# Shaping a nanobody against a Lentzea SMI1-KNR4 protein

An aspartate on a target loop places a negative charge in a binding site that also holds a cluster of phenylalanines and a partly polar helical face. The target is an SMI1-KNR4 cell-wall protein from Lentzea, possibly a single domain of it, and the binder is a 113-residue nanobody.

Target sequence: MDLVDTWRALLGDVGKPAPQVDWAAVEAELGTALPADYRVLAENYPGLDIGQFLSVFHPVSSGPDEFSLREFAEQTLGNLRKLREDVPGLIPHPLHPEPGGVLPWGVTDNNDFLCWLRKGEPDEWPVVVTSVHEWWVHEGNMQSFLVGVLKREIVCPLFPDDFPDEDVVVESV

Starting nanobody: QVQLVESGGGLVQPGRSLRLSCAASGYYLSFIKLAWYRQAPGKQRELVASIGRRGRTDYADSVKGRFTISRDNGKNTVYLQMNSLKPEDTAVYYCNVDDTDYWGQGTQVTVSS

Folding the sequences together gives this model.
């Protein structure tokens, strides 16, 4: 299955079109190219809320009260930098835009942050999940992470045992 | 340094209202589940109310219908509106980023005739 077919099989129809994305502008503002699996997701889906638990940010916010990927990443990285300053050794990875730094793209209702770990080429970036006191690395890309979690083929130790339920609902933001 | 500062407590008569505020500095609250806790003398600290990133709220049964949690991400602040106060609401009230070790000094609420 190609990238788009995999996303559609996993996520279904959320009843709202994806906003248009100016990728050159998005990547310039973030200071990095982004993985193909995320770009295909963002071209086909708006921001997502999965199981009323896991939010995936889109490059284009759905409104003034919603955050874009850039806004979410900047604020989350700002918080992580402050925590790193306050508690030496708490953050075991560099923080974007530092080389090899984590770049946040999602959050859970339990304050877990989902990030790319920018090691290697964008399409090879693994996913990092963190509650800040705990850090876990999925050795695969964002699509493989979400497929694995939502099909219960991988277990993220930071997530509660009841996520996802068998009839997980995917909604637009 | 991350700081959470609670304010708005005081001494009030039963049936009156108070509004508590918690402002954060050095930390953005916008994406964070936030909570109010309280601790009465000789009691364990208990969850009073929580509010999620998207505004979903949850309340302890003892305060449901009387207390309202809200957030203002522009002011980096969480609020607790406390109506119809009762003597059993007497406690020190703390805000917290849910599941973190960051706690402020708290604000005392005393409900007494």
């Amino acid at each position: 299955m190609d990238l788009v077919d995999t996303w559609r099989a996993l996520l279904g129809d959320v009843g709202k079109p994806a906003p248009q994305v100016d990728w050159a502008a998005v990547e310039a503002e973030l200071g990095t190219a982004l993985p193909a699996d995320y770009r295909v997701l963002a071209e086909n889906y708006p921001g997502l809320d999965i199981g009323q638990f896991l939010s995936v940010f889109h490059p284009v916010s759905s409104g003034p009260d919603e955050f874009s990927l850039r806004e979410f990443a900047e604020q989350t990285l700002g918080n992580l930098r402050k925590l790193r300053e306050d508690v030496p050794g708490l953050i075991p990875h560099p923080l974007h835009p530092e080389p090899g730094g984590v770049l946040p793209w999602g959050v859970t209702d339990n304050n877990d942050f989902l990030c790319w770990l920018r090691k290697g080429e964008p399409d090879e970036w693994p996913v990092v999940v963190t509650s800040v006191h705990e850090w876990w690395v999925h050795e695969g890309n964002m699509q493989s992470f979400l497929v694995g979690v939502l099909k219960r083929e991988i277990v993220c130790p930071l997530f509660p045992d009841d996520f996802p339920d068998e009839d997980v609902v995917v909604e637009s933001v | 340094q991350v700081q959470l500062v609670e304010s708005g407590g005081g001494l009030v008569q039963p049936g009156r209202s108070l509004r508590l505020s918690c402002a954060a500095s050095g930390y953005y609250l916008s994406f964070i589940k936030l909570a109010w806790y309280r601790q009465a003398p000789g009691k364990q600290r208990e969850l009073v109310a929580s509010i999620g990133r998207r505004g979903r709220t949850d309340y302890a049964d003892s305060v449901k219908g009387r207390f309202t949690i809200s957030r203002d991400n522009g002011k980096n602040t969480v609020y607790l509106q406390m109506n119809s106060l009762k003597p059993e609401d007497t406690a020190v009230y703390y805000c917290n980023v849910d599941d973190t070790d960051y706690w402020g000094q708290g604000t005392q609420v005393t409900v007494s005739s």

Numbering runs sequentially along each chain, without an antibody scheme. The aspartate is the target's D109, which starts out paired with R56 in the nanobody's CDR2 loop, while CDR1 lies against the phenylalanines and the helical face. All structures and binding changes here are computed predictions, not observations. Each round makes substitutions in the incumbent, the best design so far.

## Round 1: R to V at position 54, R to S at position 56

Should this pair go forward into affinity maturation?

Result: No; predicted binding falls sharply. The binder's R54 and R56 form salt bridges with the target's D49 and D109, respectively, and the variant has no reliable placement. Removing both positive charges beside these acids is a likely cause.

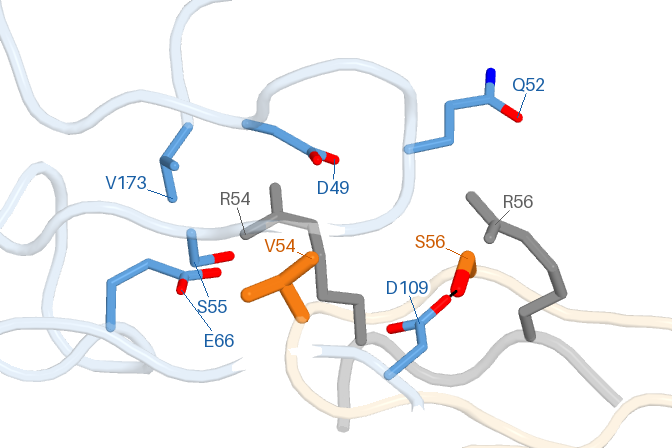
R to V at position 54 and R to S at position 56, with old side chains gray, new ones orange, and target residues including D49 and D109 blue. Only one of the repeated predictions is pictured each time, with dashes for its possible hydrogen bonds; the description keeps to bonds found in a majority of the models.

## Round 2: R to K at position 54

What does lysine here do to the interaction?

Result: Nothing notable; the modelled interaction holds. K54 keeps the salt bridge to the target's D49, suggesting that either positive side chain can serve. The incumbent retains R54.

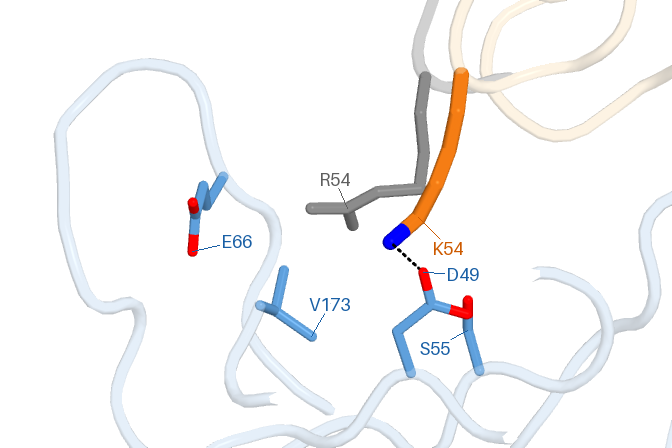
R to K at position 54, near target D49 and E66.

## Round 3: Y to N at position 27, S to T at position 30

Do these CDR1 substitutions sacrifice binding strength?

Result: Yes, a large loss is predicted. In the incumbent, Y27 rests on the target's N79 and L83, while S30 touches F67 and hydrogen-bonds to Q75. The variant's position is too uncertain to show which substitution hurts.

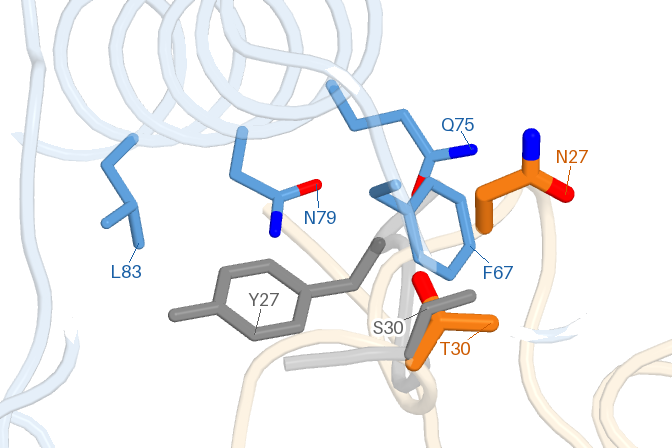
Y to N at position 27 and S to T at position 30, overlaid on the earlier pose near target Q75 and N79.

## Round 4: G to S at position 26, S to Y at position 30, D to E at position 98

Should these three be carried forward?

Result: No; they seem to undermine modelled binding severely. The binder's G26 and D98 only graze the target, whereas S30 sits against its F67 and Q75. Tyrosine may be too bulky there, but no dependable complex emerges to confirm it.

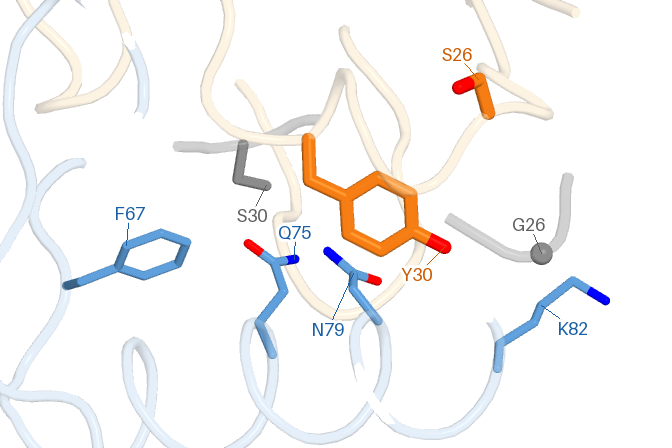
S to Y at position 30 and G to S at position 26, near target F67, Q75 and K82.

## Round 5: F to R at position 31, K to F at position 33

How does this pair affect the interaction?

Result: It greatly loosens the predicted interaction, leaving no clear binding arrangement. The binder's F31 nestles among the target's F57, F67 and F72, a greasy setting that probably suits arginine poorly. Replacing K33, whose backbone bonds to the target's N111, may also contribute.

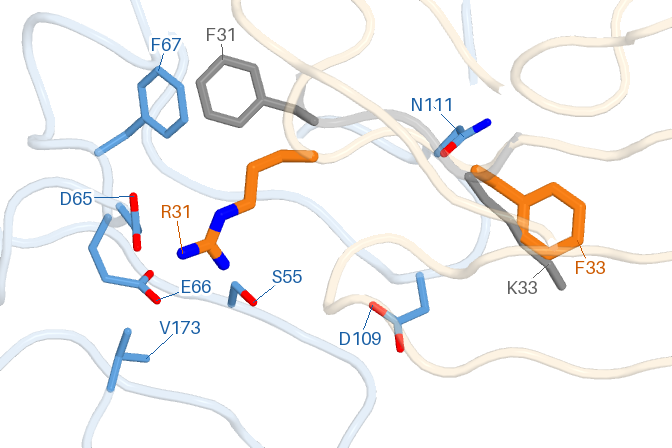
F to R at position 31 and K to F at position 33, overlaid on the earlier pose near target F67 and N111.

## Round 6: K to Y at position 33

Does this tyrosine cost binding strength?

Result: Yes, predicted strength drops steeply, and the variant cannot be placed reliably. K33 bonds to the target's N111 through its backbone, which tyrosine could also do, so that contact does not explain the loss. Added bulk or lost charge might.

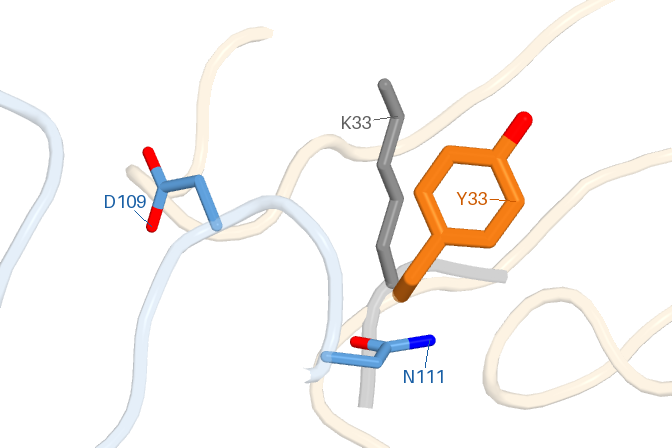
K to Y at position 33, overlaid on the earlier pose near target D109 and N111.

## Round 7: G to Y at position 26, Y to Q at position 28, F to M at position 31

Should this reworked CDR1 be adopted?

Result: No; binding is expected to be far weaker. The binder loses the Y28 ring from the target's Q75 and N79, loses the F31 ring from the phenylalanine cluster, and gives up a flexible glycine. Without a trustworthy structure, the cause stays open.

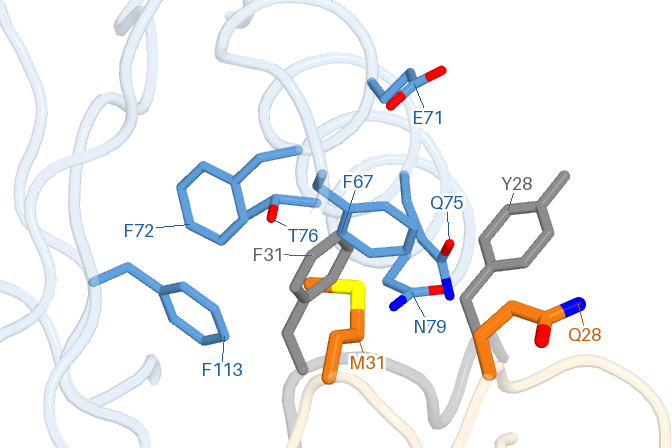
F to M at position 31 and Y to Q at position 28, near target F67, F72 and Q75.

## Round 8: Y to R at position 27, R to Y at position 56

What does this exchange do to the interaction?

Result: It loosens the computed interaction drastically, and no convincing complex forms. Tyrosine cannot reproduce the salt bridge from R56 to the target's D109, and arginine may cover the target's L83 less well than Y27. The starting design remains the incumbent.

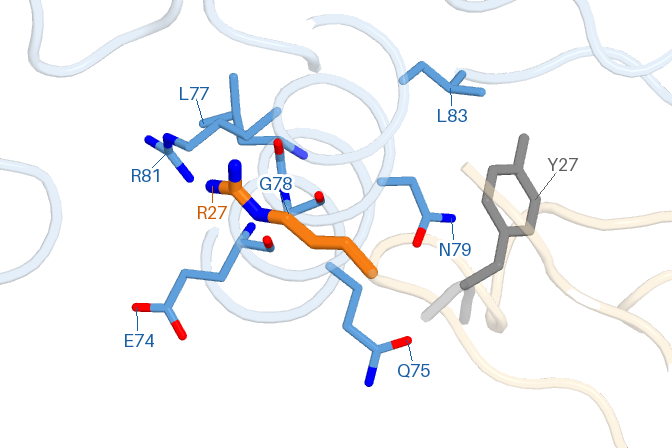
Y to R at position 27, overlaid on the earlier pose near target N79 and L83.

## Round 9: Y to S at position 28, G to S at position 52

Do two serines sacrifice binding strength?

Result: No, predicted strength improves, and both enter the incumbent. S28 trades tyrosine's packing for a hydrogen bond to the target's Q75 and keeps the backbone bond to N79. The binder's S52 now brushes the target's D109, and K33 also settles against it. Either serine could be responsible.

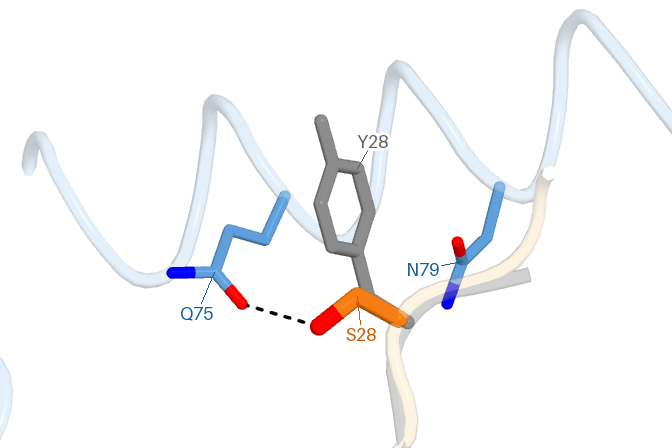
Y to S at position 28, near target Q75 and N79.

## Round 10: K to R at position 33, R to Q at position 53

Should this pair go forward?

Result: Yes; it boosts predicted binding, and both are kept. R33 preserves the backbone bond to the target's N111. Q53 still bonds to the target's S55 and leans on V107, giving up arginine's contact with F57 and salt bridge to E66. The binder's R54 also exchanges its D49 bridge for a bond to S55. These mixed changes do not clearly explain the gain.

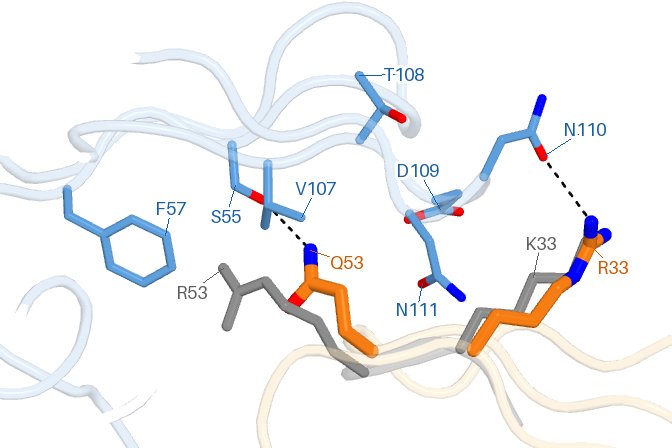
R to Q at position 53 and K to R at position 33, near target S55, V107 and N111.

## Round 11: I to L at position 32, R to Y at position 56

What happens to the interaction with these two?

Result: It loosens in the prediction, so neither is kept. L32 adds contact with the target's F113. Y56 hydrogen-bonds to the target's D49 but lacks arginine's salt bridges to D49 and D109. That loss probably outweighs the gains, even though the binder's R54 recovers its bridge.

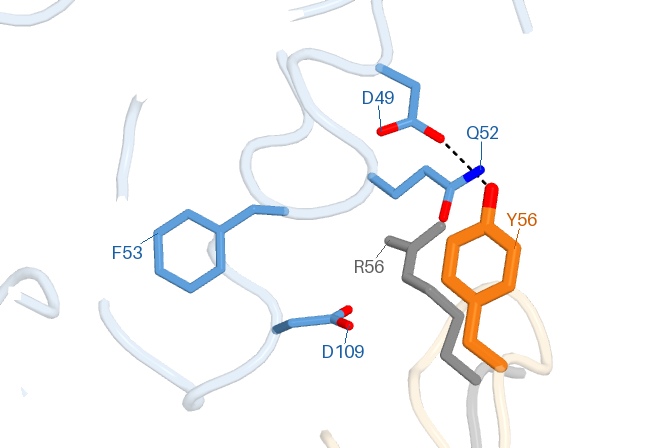
R to Y at position 56, near target D49, Q52 and D109.

## Round 12: S to G at position 30, S to E at position 52

Is binding strength sacrificed here?

Result: Yes, the computed loss is large. The binder's S52 hydrogen-bonds to the target's D109, whereas E52 brings a negative charge close and probably repels it. G30 still reaches the target's Q75 through its backbone, but neighbouring S28 and F31 lose contacts with the helix, so both substitutions may hurt.

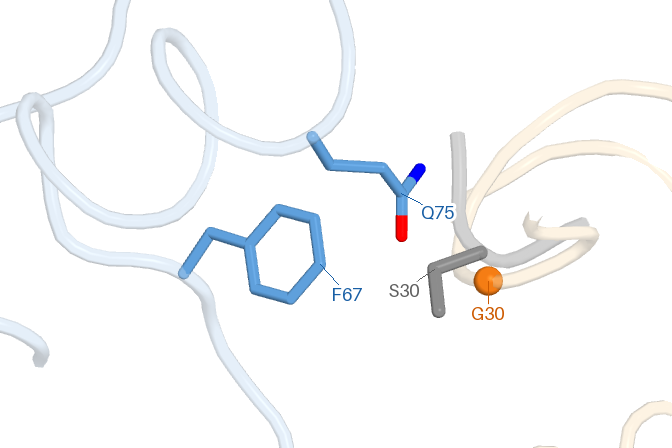
S to G at position 30, near target F67 and Q75.

## Round 13: Q to W at position 53, D to V at position 98, D to N at position 99

Should this trio join the design?

Result: Yes; modelled binding improves, and all three are carried forward. W53 gives up glutamine's hydrogen bond but spreads across the target's S55, F57, F67 and V107, a largely nonpolar surface suited to a broad ring. In CDR3, the V98 backbone bonds to the target's N111, and N99 bonds to the backbone of N110, where D99 reached that of H133. Shedding two negative charges near an acidic target may help too, so no single substitution earns the credit.

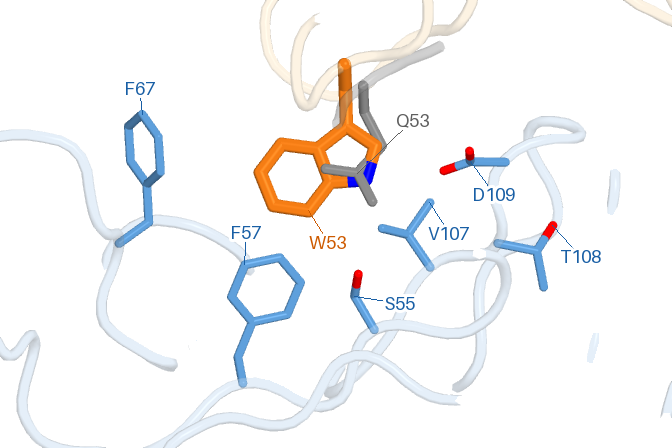
Q to W at position 53, near target F57, F67 and V107.

## Round 14: S to N at position 28, F to Q at position 31, R to K at position 56

What do these three do to the interaction?

Result: They are predicted to loosen it greatly. N28 keeps serine's hydrogen bonds, making it the least likely culprit. Q31 gains a bond to the target's T76 but loses F57, and K56 only skims Q52 and D109, without arginine's salt bridges. Positive charge alone seems unable to preserve those contacts.

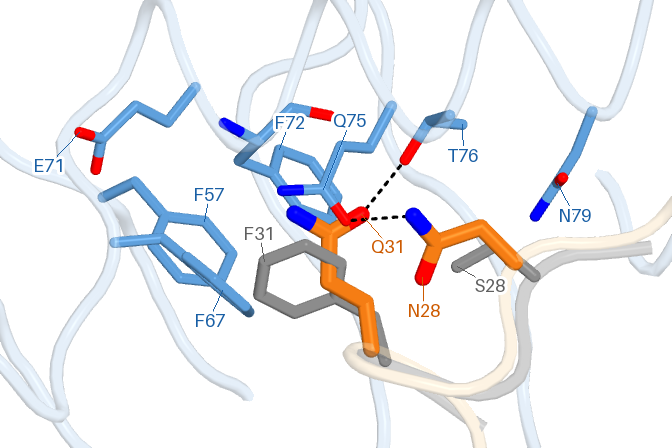
F to Q at position 31 and S to N at position 28, near target F57, Q75 and T76.

## Round 15: Y to N at position 27

Does this substitution alone sacrifice strength?

Result: No, predicted strength is preserved, though the incumbent keeps Y27. N27 loses contact with the target's L83 but gains a hydrogen bond to N79, apparently an even trade. This casts suspicion on threonine at position 30 in round 3, although the surrounding design has changed.

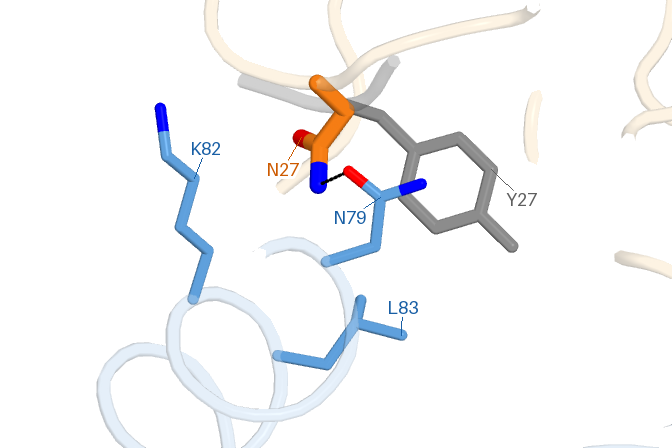
Y to N at position 27, near target N79 and L83.

## Round 16: F to I at position 31, R to T at position 56

Should these smaller side chains go forward?

Result: No; they badly undermine computed binding. I31 touches the target's F67, F72 and F113 but misses F57 and Q75, which phenylalanine reaches. T56 offers a hydrogen bond to the target's D109 in place of arginine's salt bridges. Both side chains may be too short.

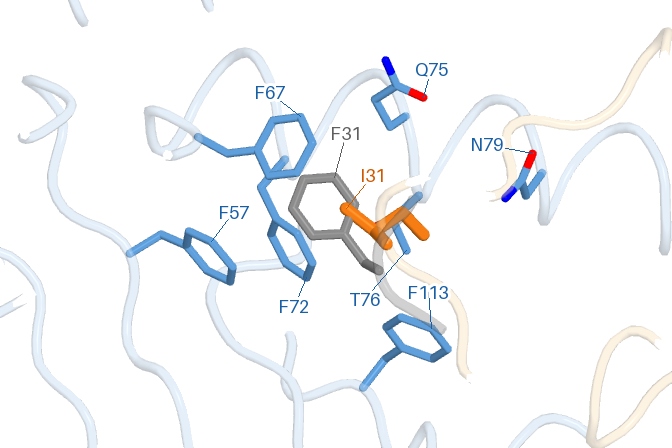
F to I at position 31, near target F57, F67, F72 and F113.

## Round 17: Y to R at position 27, S to D at position 52

How does the interaction respond to these new charges?

Result: It becomes far looser in the model. R27 loses the target's L83, while D52 sets an acid against the target's D109. The binder's R54 loses its D49 bridge, and R56 its bond to the Q52 backbone. As in round 12, repulsion is plausible but not isolated.

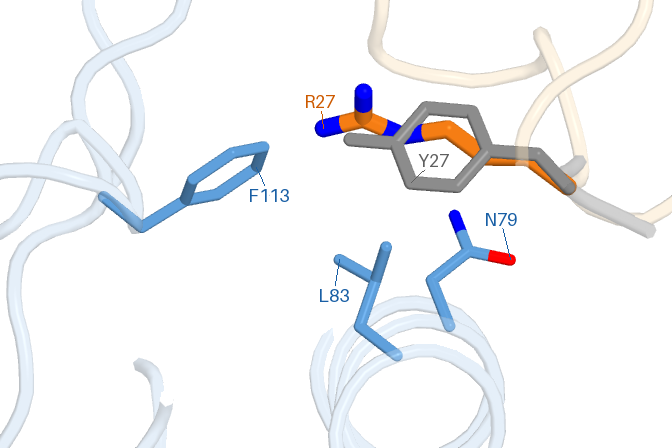
Y to R at position 27, near target N79 and L83.

## Round 18: I to V at position 32

Does trimming this side chain sacrifice binding strength?

Result: No, predicted strength improves, and valine is kept. I32 presses on the target's F113, whereas V32 only lightly meets N79, N111 and F113. Elsewhere, the binder's V2, T100 and Y102 gain contacts with the target's K82, L83 and D86, respectively. The smaller residue may let the nanobody settle closer to the helix.

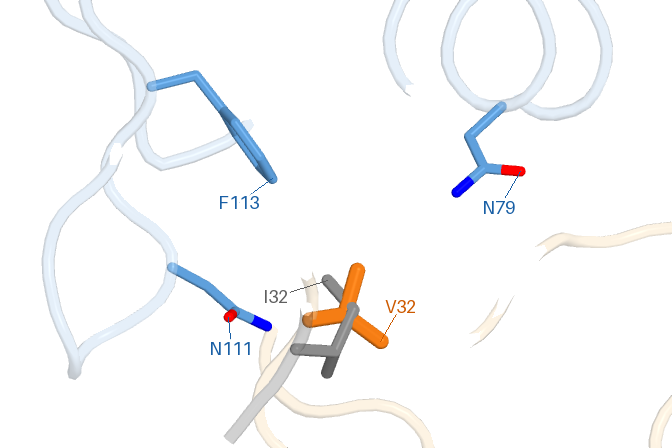
I to V at position 32, near target N79, N111 and F113.

## The resulting design

The last incumbent is the best overall, with far better predicted binding than the start. It carries the substituted residues S28, V32, R33, S52, W53, V98 and N99, and its interface is modelled with confidence.

Final nanobody: QVQLVESGGGLVQPGRSLRLSCAASGYSLSFVRLAWYRQAPGKQRELVASISWRGRTDYADSVKGRFTISRDNGKNTVYLQMNSLKPEDTAVYYCNVVNTDYWGQGTQVTVSS

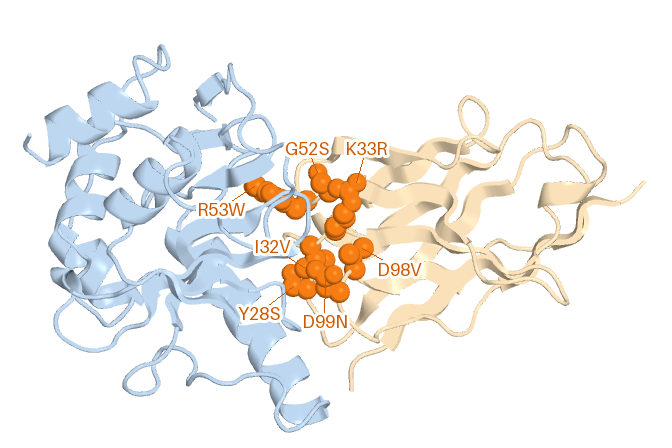
The whole final complex, with the target pale blue, the binder pale orange, and side chains that differ from the start as orange spheres.

## What does this target want from a binder?

The predictions favor aromatic rings on the target's phenylalanine cluster, supplied by the binder's F31 and W53, and positive charge facing its D49 and D109. Binder position 56 appears to need arginine, although it was never changed alone, while position 54 also accepts lysine.

Around these anchors, they favor small binder residues: serines at 28 and 30 to bond with the target's Q75, serine at 52 beside D109, and valine at 32. Position 33 suits lysine or arginine, position 27 takes tyrosine or asparagine, and uncharged residues at 98 and 99 fit beside the target's N110 and N111.

The predictions argue against an aromatic residue at binder position 33. With less certainty, because the substitutions came in groups, they also discourage an acid at 52 and replacing S30, F31 or R56.